# Fitting a minibinder to a Lon N-terminal domain

How can a small helical protein cover exposed leucines while also satisfying the lysines, aspartates and threonines nearby? Nonpolar groups favor burial, whereas polar groups need partners to replace the water they lose. This problem is posed by a mostly helical site on the Lon N-terminal domain-containing protein from Ostreococcus.

Target sequence: MAKEFVEVEVPALLFPRRETLLPGSRLTLHLYEARFLALLEDAMKRTGGLIAQLTFLPSESSEEEGLTVNASATLARIETVTREAVGARVDVVGEARVKLEGIAGREPFITGVFTHVPQMGDAGTYVPSDAELAQVKEVTDYIEGAVRDVLLLSARLLGDAPSDTDVESAESDAKDEDADDENTVNEFDDASFEGIWTHKEVGDLRSAMAWVDAPSVTVERIEAEVTMEDADWTTVPEGFAHSPLTRAERLSFAVLQVAPASTPTDLQKLIACRAVAMSTDHGLMDRLRLGVSVLDDQLQTLRAKVALKSLGNSINS

Starting binder: MSFSDDDDDEEEALEAFKSKLKKFNGSGSAEEIIEFLEEVKEQNPDLYIKLLKMLDQFIEEIRRQRR

The predicted pose of the binder on its target:
């Protein structure tokens, strides 16, 4: 039942490391340069809508190109293409971590050759022990409950957050969009400075959690079968898209949809999550444990704010 | 106000936080506490955790007193 990882040759976009797209995350791209429109056409015609996101740090000391490109990248799927007066708006979703094996072309756009990053339970990887699987179950059960609580408390605070009367027409279309949103990284708004999640951020987390149980696209069909001795963990239950182990891997990325990077502390946390998520030196349990840490921090803050506001209302009534 | 991990800055922040808790107990308005906590979180995450623990104890004490 072993299954080899197939090389995929896809066009690639180069982003700063802090803007890494995780599996399960969504991103809207605004493509208007001729080379990027050619990239889009190549993806739609040749790869079935698959692209890769490469990330970089500025570094002239190591390479002729003056940038250090991470070997780990994200394979993404184009969901929607909308033609605009200038260029196209493209919605993508991250599907899997991939490793850059080589550059197949640089003009008019980068084309890379990629292989999937092996995950726990894949053929040719170590087989987890029963103790490891028990820890995975305990942590994933906790994470699902914690995510549910984050979403519930955030929605409650969003319903209470605009207390000043000046905001009753906040959905007035008075916002002039940032016209040059090329890097498509998280937009920050005023709610994020109060330590609560915005409507967009709540929606992004809900979308990532929905992706956890959504059928795989090309990536997992390329892997064909996962072979393990523990059939309960590798067998897809009737009515589900994934085995428990595959679902745990997907959850470990989805949970790292951290709050916006509106402050230096939030930014540092976001960068750390991106680094762990994309590292080949960090496995499933490292990602899950980081997710627990992030969720606990968020829950501690959210619970305190909800309790404080509730108590304040009771004092005044 | 500075929320560095200097011992003098930490003590000053703790006193400011206690003052805001006392004011909240009279006014019922949480906004100053929330704004203070966000500012501390930005500059000194370890202090922020300590303040959250103090807040939990304060909330439980008020709930106990009101019952």
């Amino acid at each position: 039942m072993a299954k080899e990882f197939v090389e995929v040759e896809v066009p690639a976009l180069l982003f700063p490391r802090r803007e890494t797209l995780l599996p399960g995350s969504r991103l809207t791209l605004h493509l208007y340069e001729a080379r990027f429109l050619a990239l889009l056409e190549d993806a739609m015609k040749r790869t079935g809508g698959l692209i890769a996101q490469l990330t970089f740090l500025p570094s002239e000391s190591s390479e002729e190109e003056g940038l250090t490109v991470n070997a780990s990248a994200t394979l993404a799927r184009i969901e929607t293409v909308t033609r605009e007066a200038v260029g196209a708006r493209v919605d993508v979703v991250g599907e899997a971590r991939v490793k850059l094996e080589g550059i197949a072309g640089r003009e008019p756009f980068i084309t890379g050759v990629f292989t999937h990053v092996p995950q726990m339970g894949d053929a040719g990887t170590y087989v987890p022990s029963d103790a490891e699987l028990a820890q995975v179950k305990e942590v994933t059960d906790y994470i699902e409950g914690a995510v549910r609580d984050v979403l519930l408390l955030s929605a409650r605070l969003l319903g209470d957050a605009p207390s000043d009367t000046d905001v009753e027409s906040a959905e007035s279309d008075a916002k002039d969009e940032d016209a040059d949103d090329e890097n498509t990284v998280n937009e920050f708004d005023d709610a994020s400075f109060e330590g609560i999640w915005t409507h967009k951020e709540v929606g992004d987390l809900r979308s990532a959690m929905a992706w956890v149980d959504a059928p795989s696209v090309t990536v997992e069909r390329i892997e064909a079968e996962v072979t393990m001795e523990d059939a309960d963990w590798t067998t897809v239950p009737e009515g589900f898209a994934h085995s428990p182990l595959t679902r745990a891997e997907r959850l470990s990325f989805a949970v790292l949809q951290v709050a916006p990077a509106s402050t230096p502390t939030d930014l540092q946390k976001l960068i750390a999550c991106r680094a762990v998520a994309m590292s080949t030196d960090h496995g499933l349990m490292d990602r899950l444990r980081l997710g627990v840490s992030v969720l606990d921090d968020q829950l501690q803050t959210l619970r305190a704010k909800v309790a404080l506001k509730s108590l304040g209302n009771s004092i005044n009534s | 106000m500075s929320f560095s991990d200097d011992d003098d800055d930490e003590e000053e922040a703790l006193e400011a936080f206690k003052s805001k808790l006392k004011k909240f107990n009279g006014s019922g308005s949480a906004e100053e506490i929330i704004e203070f906590l966000e500012e501390v979180k930005e500059q000194n995450p370890d202090l922020y955790i300590k303040l959250l623990k103090m807040l939990d104890q304060f909330i439980e004490e008020i709930r106990r007193q009101r019952r």

All structures and binding outcomes here are computed, and none has been checked by experiment.

The binder has 67 residues, so every higher residue number belongs to the target. Its second and third helices, with the loop before helix 2, lie against the target helix carrying Lys305, Leu308 and Leu311. Each candidate is made from, and compared with, the working design, meaning the best so far.

## Ser27→Pro

What does proline do at the start of helix 2?

Result: The candidate ranks better and becomes the working design. Ser27's backbone hydrogen bond to target Asn316 gives way to proline packing against Gly312. Elsewhere, Ile34 reaches Leu308 and Glu42 gains hydrogen bonds to Thr265. Proline's rigid ring often suits a helix's first turn and may steady this one.

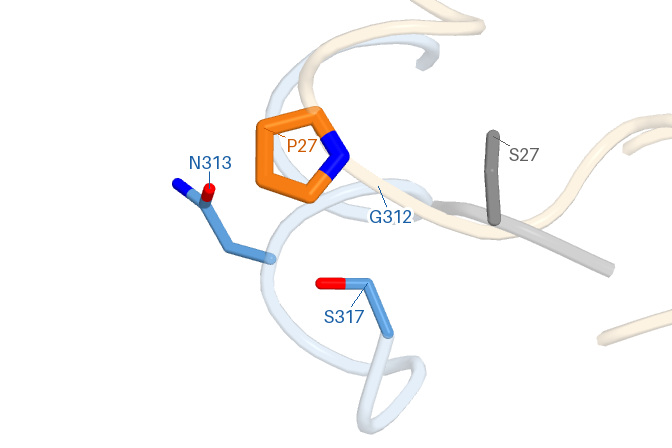
Ser27→Pro near Gly312 and Asn313, with the old binder overlaid on the new pose, the old side chain gray, the new one orange and target residues blue. In every panel, a dashed line is a polar contact in that particular model; the discussion ignores those that don't recur across predictions.

## Arg66→Tyr

Can an aromatic ring replace the charge at the end of helix 3?

Result: The mutation is expected to hurt and is dropped. Arg66 rests against target Ile315, while the tyrosine variant has no reliable placement. That contact alone hardly explains the loss.

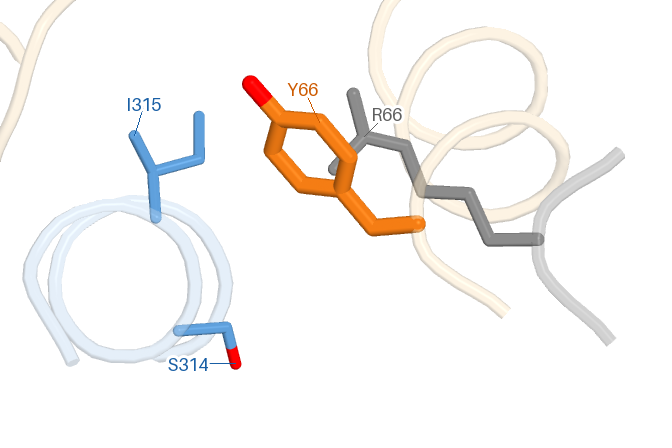
Arg66→Tyr beside target Ser314 and Ile315.

## Ile34→Val, Glu38→Tyr, Ile62→Leu, Arg63→Val

How do these mutations across helices 2 and 3 fare?

Result: They rank far worse and are discarded. In the working design, Ile34 touches target Lys305, Leu308 and Lys309, Glu38 forms a salt bridge with Lys305, Ile62 meets Leu311, and Arg63 is peripheral. Reduced packing and lost charge pairing may contribute, but the new pose is too uncertain to tell.

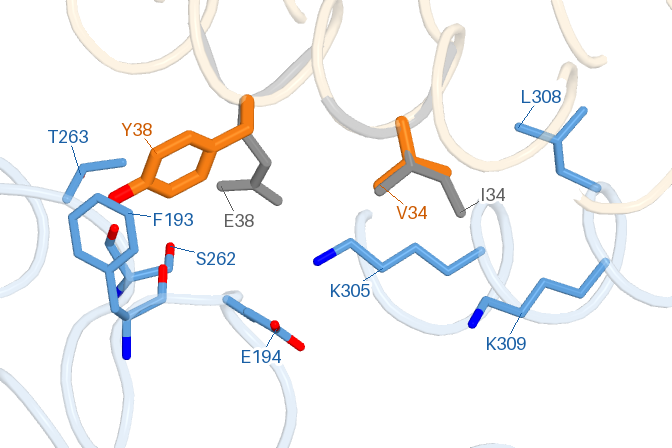
Ile34→Val and Glu38→Tyr overlaid on the earlier pose, near target Lys305, Leu308 and Lys309.

## Phe24→Met, Pro27→Leu, Ala30→Trp, Glu42→Ile

What follows from these nonpolar replacements in the loop and helix 2?

Result: Predicted binding is far worse, with no dependable pose, so the working design stands. Isoleucine cannot reproduce Glu42's side-chain hydrogen bonds to target Thr263 and Thr265. The other mutations alter residues covering Leu308, Leu311 and Gly312, so none can be blamed alone.

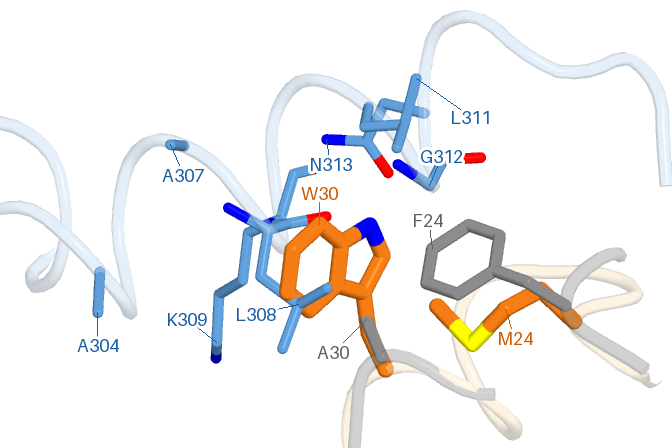
Phe24→Met and Ala30→Trp overlaid on the earlier pose, near target Leu308, Leu311 and Gly312.

## Ala30→Trp, Glu38→Asn, Lys41→Tyr, Ile59→Tyr

Do added rings and a neutral amide suit helices 2 and 3?

Result: This candidate ranks far worse and is set aside. It removes the charges pairing Glu38 with target Lys305 and Lys41 with Asp266, while adding bulk facing Leu308 and Ala307. Either change might explain why the model cannot settle on a placement.

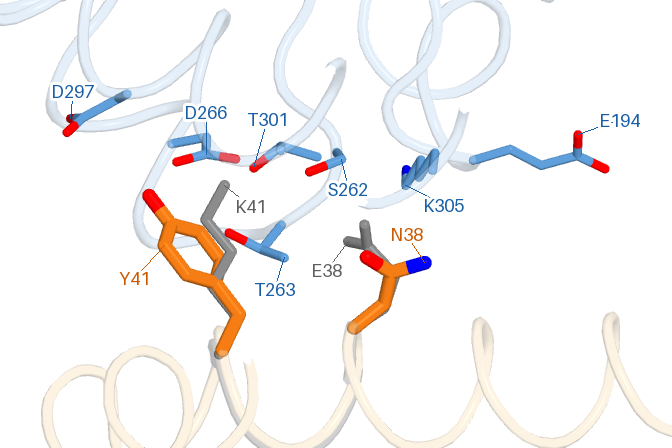
Lys41→Tyr and Glu38→Asn overlaid on the earlier pose, near target Asp266, Thr301 and Lys305.

## Glu38→Leu, Ile49→Gln

What if helix 2 loses an acid and helix 3 gains an amide?

Result: The pair is predicted to bind better, and both mutations are kept. Leu38 gives up the salt bridge to target Lys305 and only grazes Ser262, Thr263 and Thr301. Gln49 hydrogen-bonds to Gln300, which isoleucine scarcely reached, and Lys41 gains a salt bridge to Asp297. These polar gains plausibly outweigh the loss, though neither mutation is tested alone.

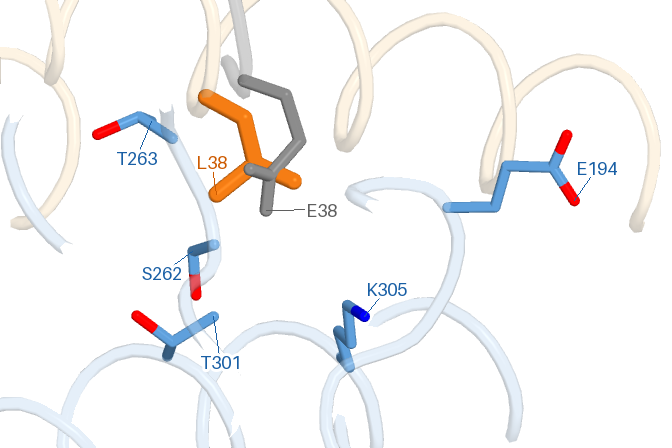
Glu38→Leu beside target Ser262, Thr263, Thr301 and Lys305.

## Pro27→Ala, Glu31→Asp, Ile59→Pro, Arg66→His

How does the binder respond when these mutations move proline from helix 2 to helix 3?

Result: By the model, it is far less likely to bind, and nothing is kept. Its pose is unresolved. Proline replaces Ile59, which contacts target Ala307, and may distort helix 3. Losing Pro27's ring against Gly312 or shortening the acid paired with Lys309 could also matter.

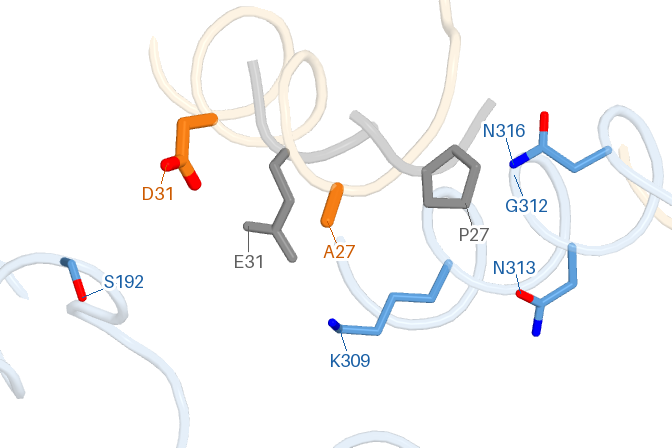
Pro27→Ala and Glu31→Asp near target Lys309 and Gly312.

## Phe24→Met

Does the loop prefer a ring or a flexible nonpolar chain?

Result: Methionine ranks better and joins the working design. It retains phenylalanine's contacts with target Leu311, Gly312 and Ile315 but leaves Leu308. Lys41 gains a hydrogen bond to Thr301, while Ile59 loses Ala307. Flexibility may allow an easier fit. This mutation earlier belonged to a losing group, so a group's outcome need not apply to each member.

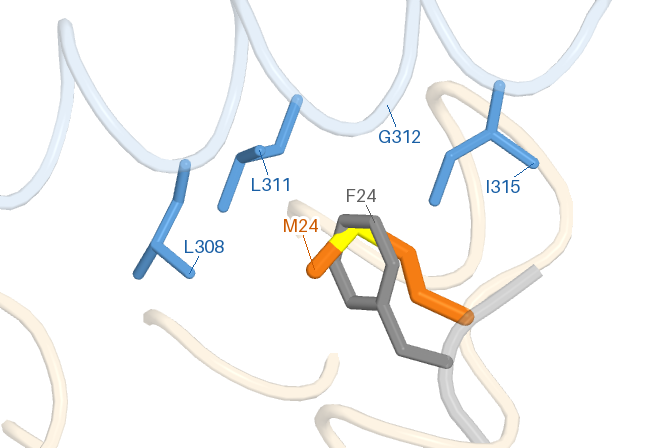
Phe24→Met beside target Leu308, Leu311, Gly312 and Ile315.

## Asn25→Ile, Pro27→His, Leu38→Arg, Ile59→Arg

What happens when arginines in helices 2 and 3 accompany changes around the loop?

Result: The set ranks far worse, lacks a credible pose and is rejected. Arg59 puts charge where isoleucine meets target Leu311, Arg38 may be repelled by Lys305, and the proline against Gly312 disappears. Asn25 only skims Ile315, but no cause is isolated.

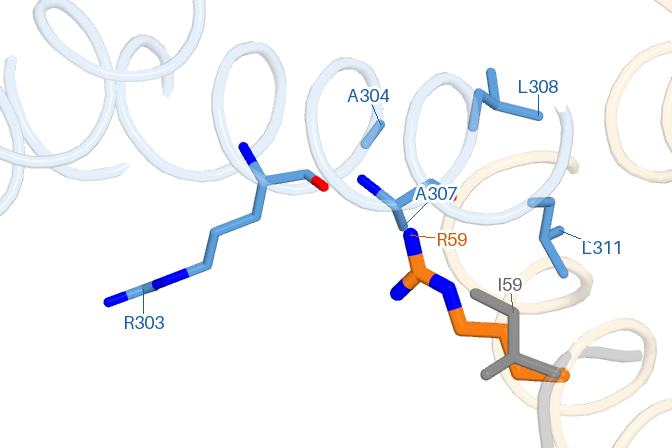
Ile59→Arg overlaid on the earlier pose, near target Ala307, Leu308 and Leu311.

## Ala30→Tyr

Is a larger side chain useful early in helix 2?

Result: Tyrosine is predicted to bind worse, so alanine stays. The ring keeps the contact with target Leu308 and adds Lys309, but Ile34 loses Lys309 and Glu42 loses Pro264. Ile59 shifts from Leu311 to Ala307 as Ile62 reaches Leu311. The rearrangement may cost more than the ring gains.

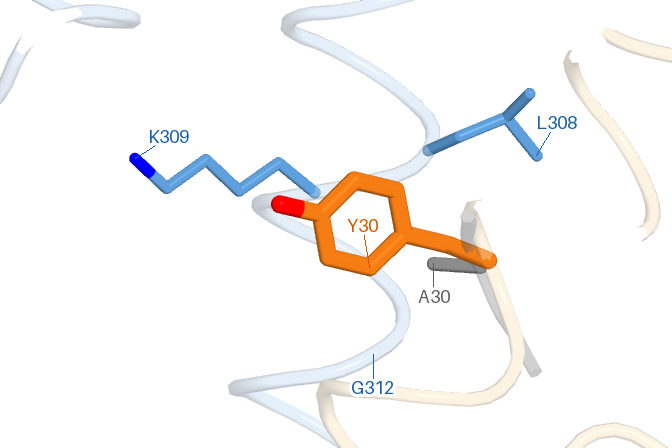
Ala30→Tyr beside target Leu308, Lys309 and Gly312.

## Glu31→Val

Can valine stand in for this helix 2 acid?

Result: It is expected to hurt greatly, and glutamate is retained. Glu31 sits near the like charge of target Glu194 but forms a salt bridge with Lys309. With valine, no convincing pose emerges. The bridge may outweigh the repulsion, and valine is also a poorer helix former.

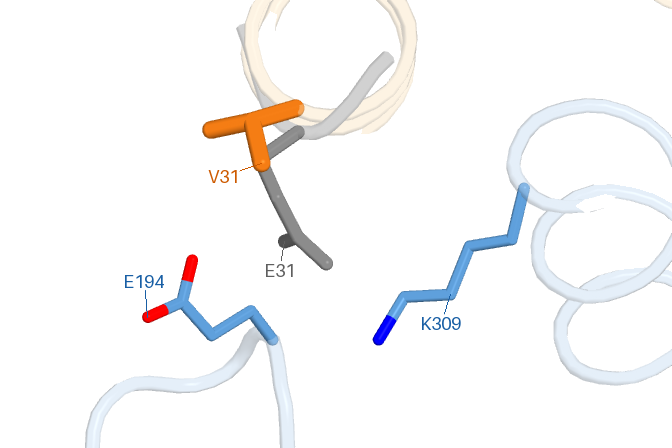
Glu31→Val overlaid on the earlier pose, near target Glu194 and Lys309.

## Ile34→Gln, Lys41→Tyr

How does helix 2 take an amide and a ring?

Result: The candidate ranks far worse and is abandoned. Glutamine brings polarity to Ile34's seat against target Lys305, Leu308 and Lys309, and tyrosine cannot replace Lys41's salt bridges to Asp266 and Asp297. Either could account for the uncertain placement.

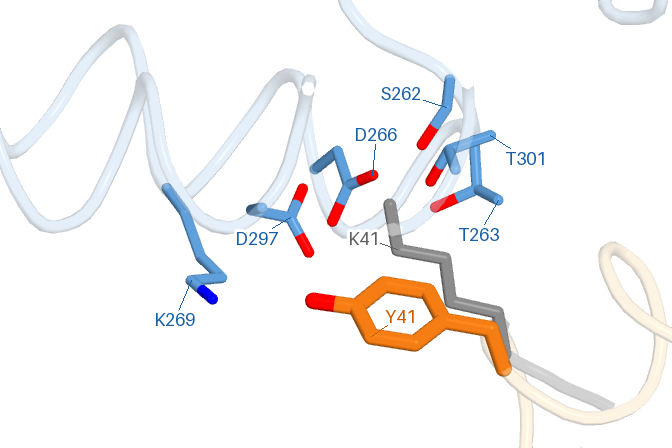
Lys41→Tyr overlaid on the earlier pose, near target Asp266, Asp297 and Thr301.

## Ala16→Val, Ala30→Trp, Ile33→Ala, Leu38→Asp

What comes of redistributing bulk and charge along helix 2, with valine in helix 1?

Result: Predicted binding improves, and all four mutations carry forward. Trp30 extends alanine's contact with target Leu308 to Lys309 and Gly312, and hydrogen-bonds to Asn313. Ala33 still touches Leu308. Asp38 replaces leucine's glancing contacts with a hydrogen bond to Ser262 and a salt bridge to Lys305. Position 16 makes no lasting contact before or after.

Gly26 also gains a backbone hydrogen bond to Gly312, although Met24, Ile34 and Ile59 each lose some packing. The smaller Ala33 may make room for tryptophan, since every earlier candidate with a ring at position 30 retains Ile33, but that pairing is not tested separately.

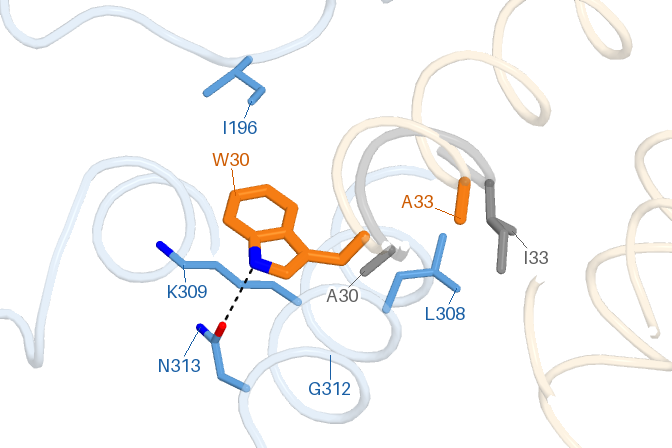
Ala30→Trp and Ile33→Ala near target Leu308, Lys309, Gly312 and Asn313.

## Leu21→Ile

Does moving a side-chain branch in helix 1 matter?

Result: The isomer ranks far worse, so leucine remains. Leu21 only brushes target Leu308 and Leu311, whereas Ile21 settles against Leu308 and Ile62 gains Leu311. These contacts do not explain the outcome, though the binder's own packing may suffer.

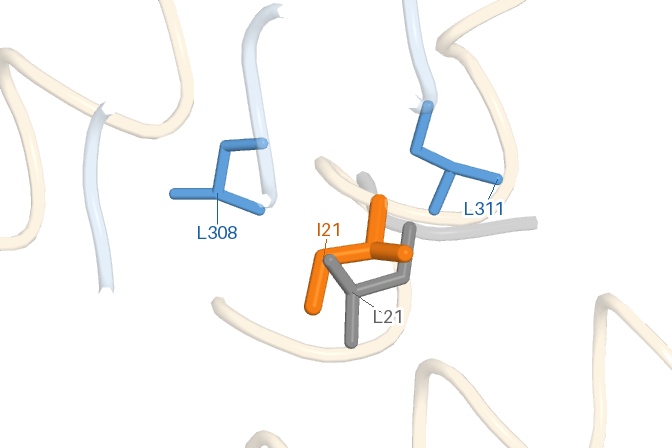
Leu21→Ile beside target Leu308 and Leu311.

## Met24→His, Gln49→Arg

Do histidine in the loop and arginine in helix 3 fit?

Result: The model finds binding far less likely and offers no trustworthy pose, so neither is kept. Histidine is more polar than the methionine covering target Leu311 and Gly312, and arginine may not preserve Gln49's hydrogen bond to Gln300.

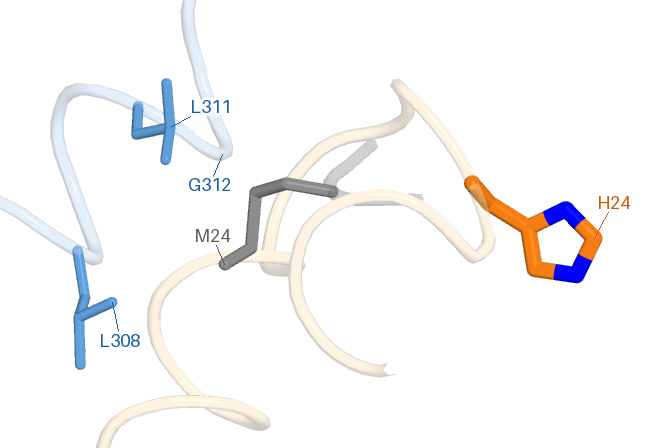
Met24→His overlaid on the earlier pose, near target Leu308, Leu311 and Gly312.

## Tyr48→Thr, Arg66→Asn

What do shorter polar side chains do in helix 3?

Result: They rank worse and are not adopted. Thr48 loses tyrosine's hydrogen bond to target Thr301, and Asn66 loses arginine's faint contact with Ser314. The pose shifts, and Met24 regains Ile315. Insufficient reach is a plausible cause.

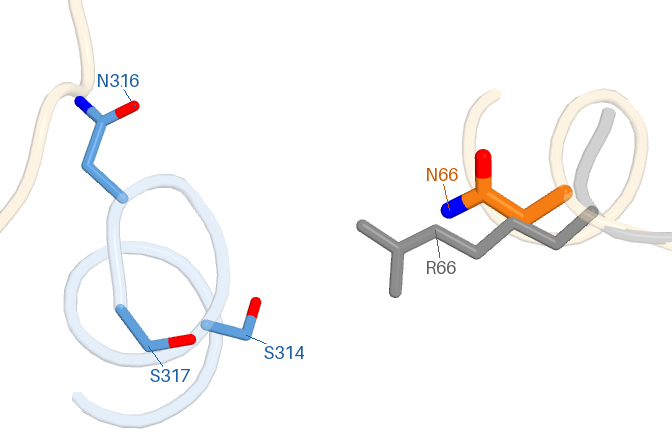
Arg66→Asn near target Ser314, Asn316 and Ser317.

## What the target asks of a binder

The best design ranks far better than the start and has a confidently predicted interface. It carries Ala16→Val, Phe24→Met, Ser27→Pro, Ala30→Trp, Ile33→Ala, Glu38→Asp and Ile49→Gln.

Final binder: MSFSDDDDDEEEALEVFKSKLKKMNGPGSWEEAIEFLDEVKEQNPDLYQKLLKMLDQFIEEIRRQRR

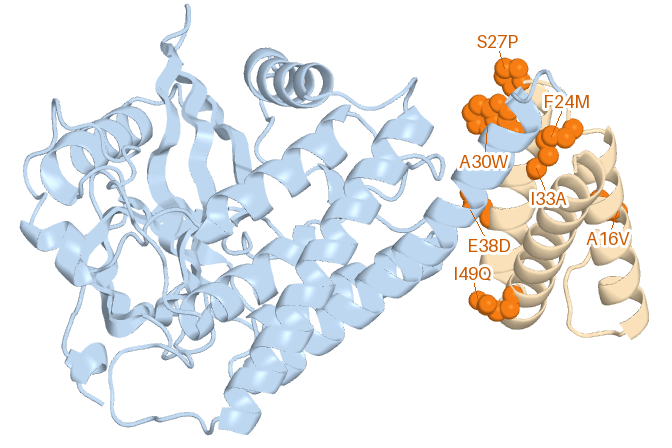
The final complex, with the target pale blue, the binder pale orange and side chains that differ from the start as orange spheres.

The predictions favor nonpolar cover for target Leu308, supplied by binder Trp30, Ala33, Ile34, Leu37 and Leu55, and for Leu311, supplied by Met24 and Phe58. Flexible methionine at 24 and proline at 27 each have support from a single mutation, while tryptophan at 30 is favored only in combination.

On the polar side, they favor matched partners: Glu31 for target Lys309, Lys41 for Asp266 and Asp297, Glu42 for Thr263 and Thr265, Tyr48 for Thr301, and Gln49 for Gln300. Asp38 pairs with Lys305, although leucine there also appears in an improved design.

The predictions argue against valine at 31, isoleucine at 21, and tyrosine introduced alone at 30 or 66. Less certainly, because the evidence comes from grouped mutations, they discourage removing the charges at 41 and 42, making 24 or 34 polar, and placing proline or charge at 59.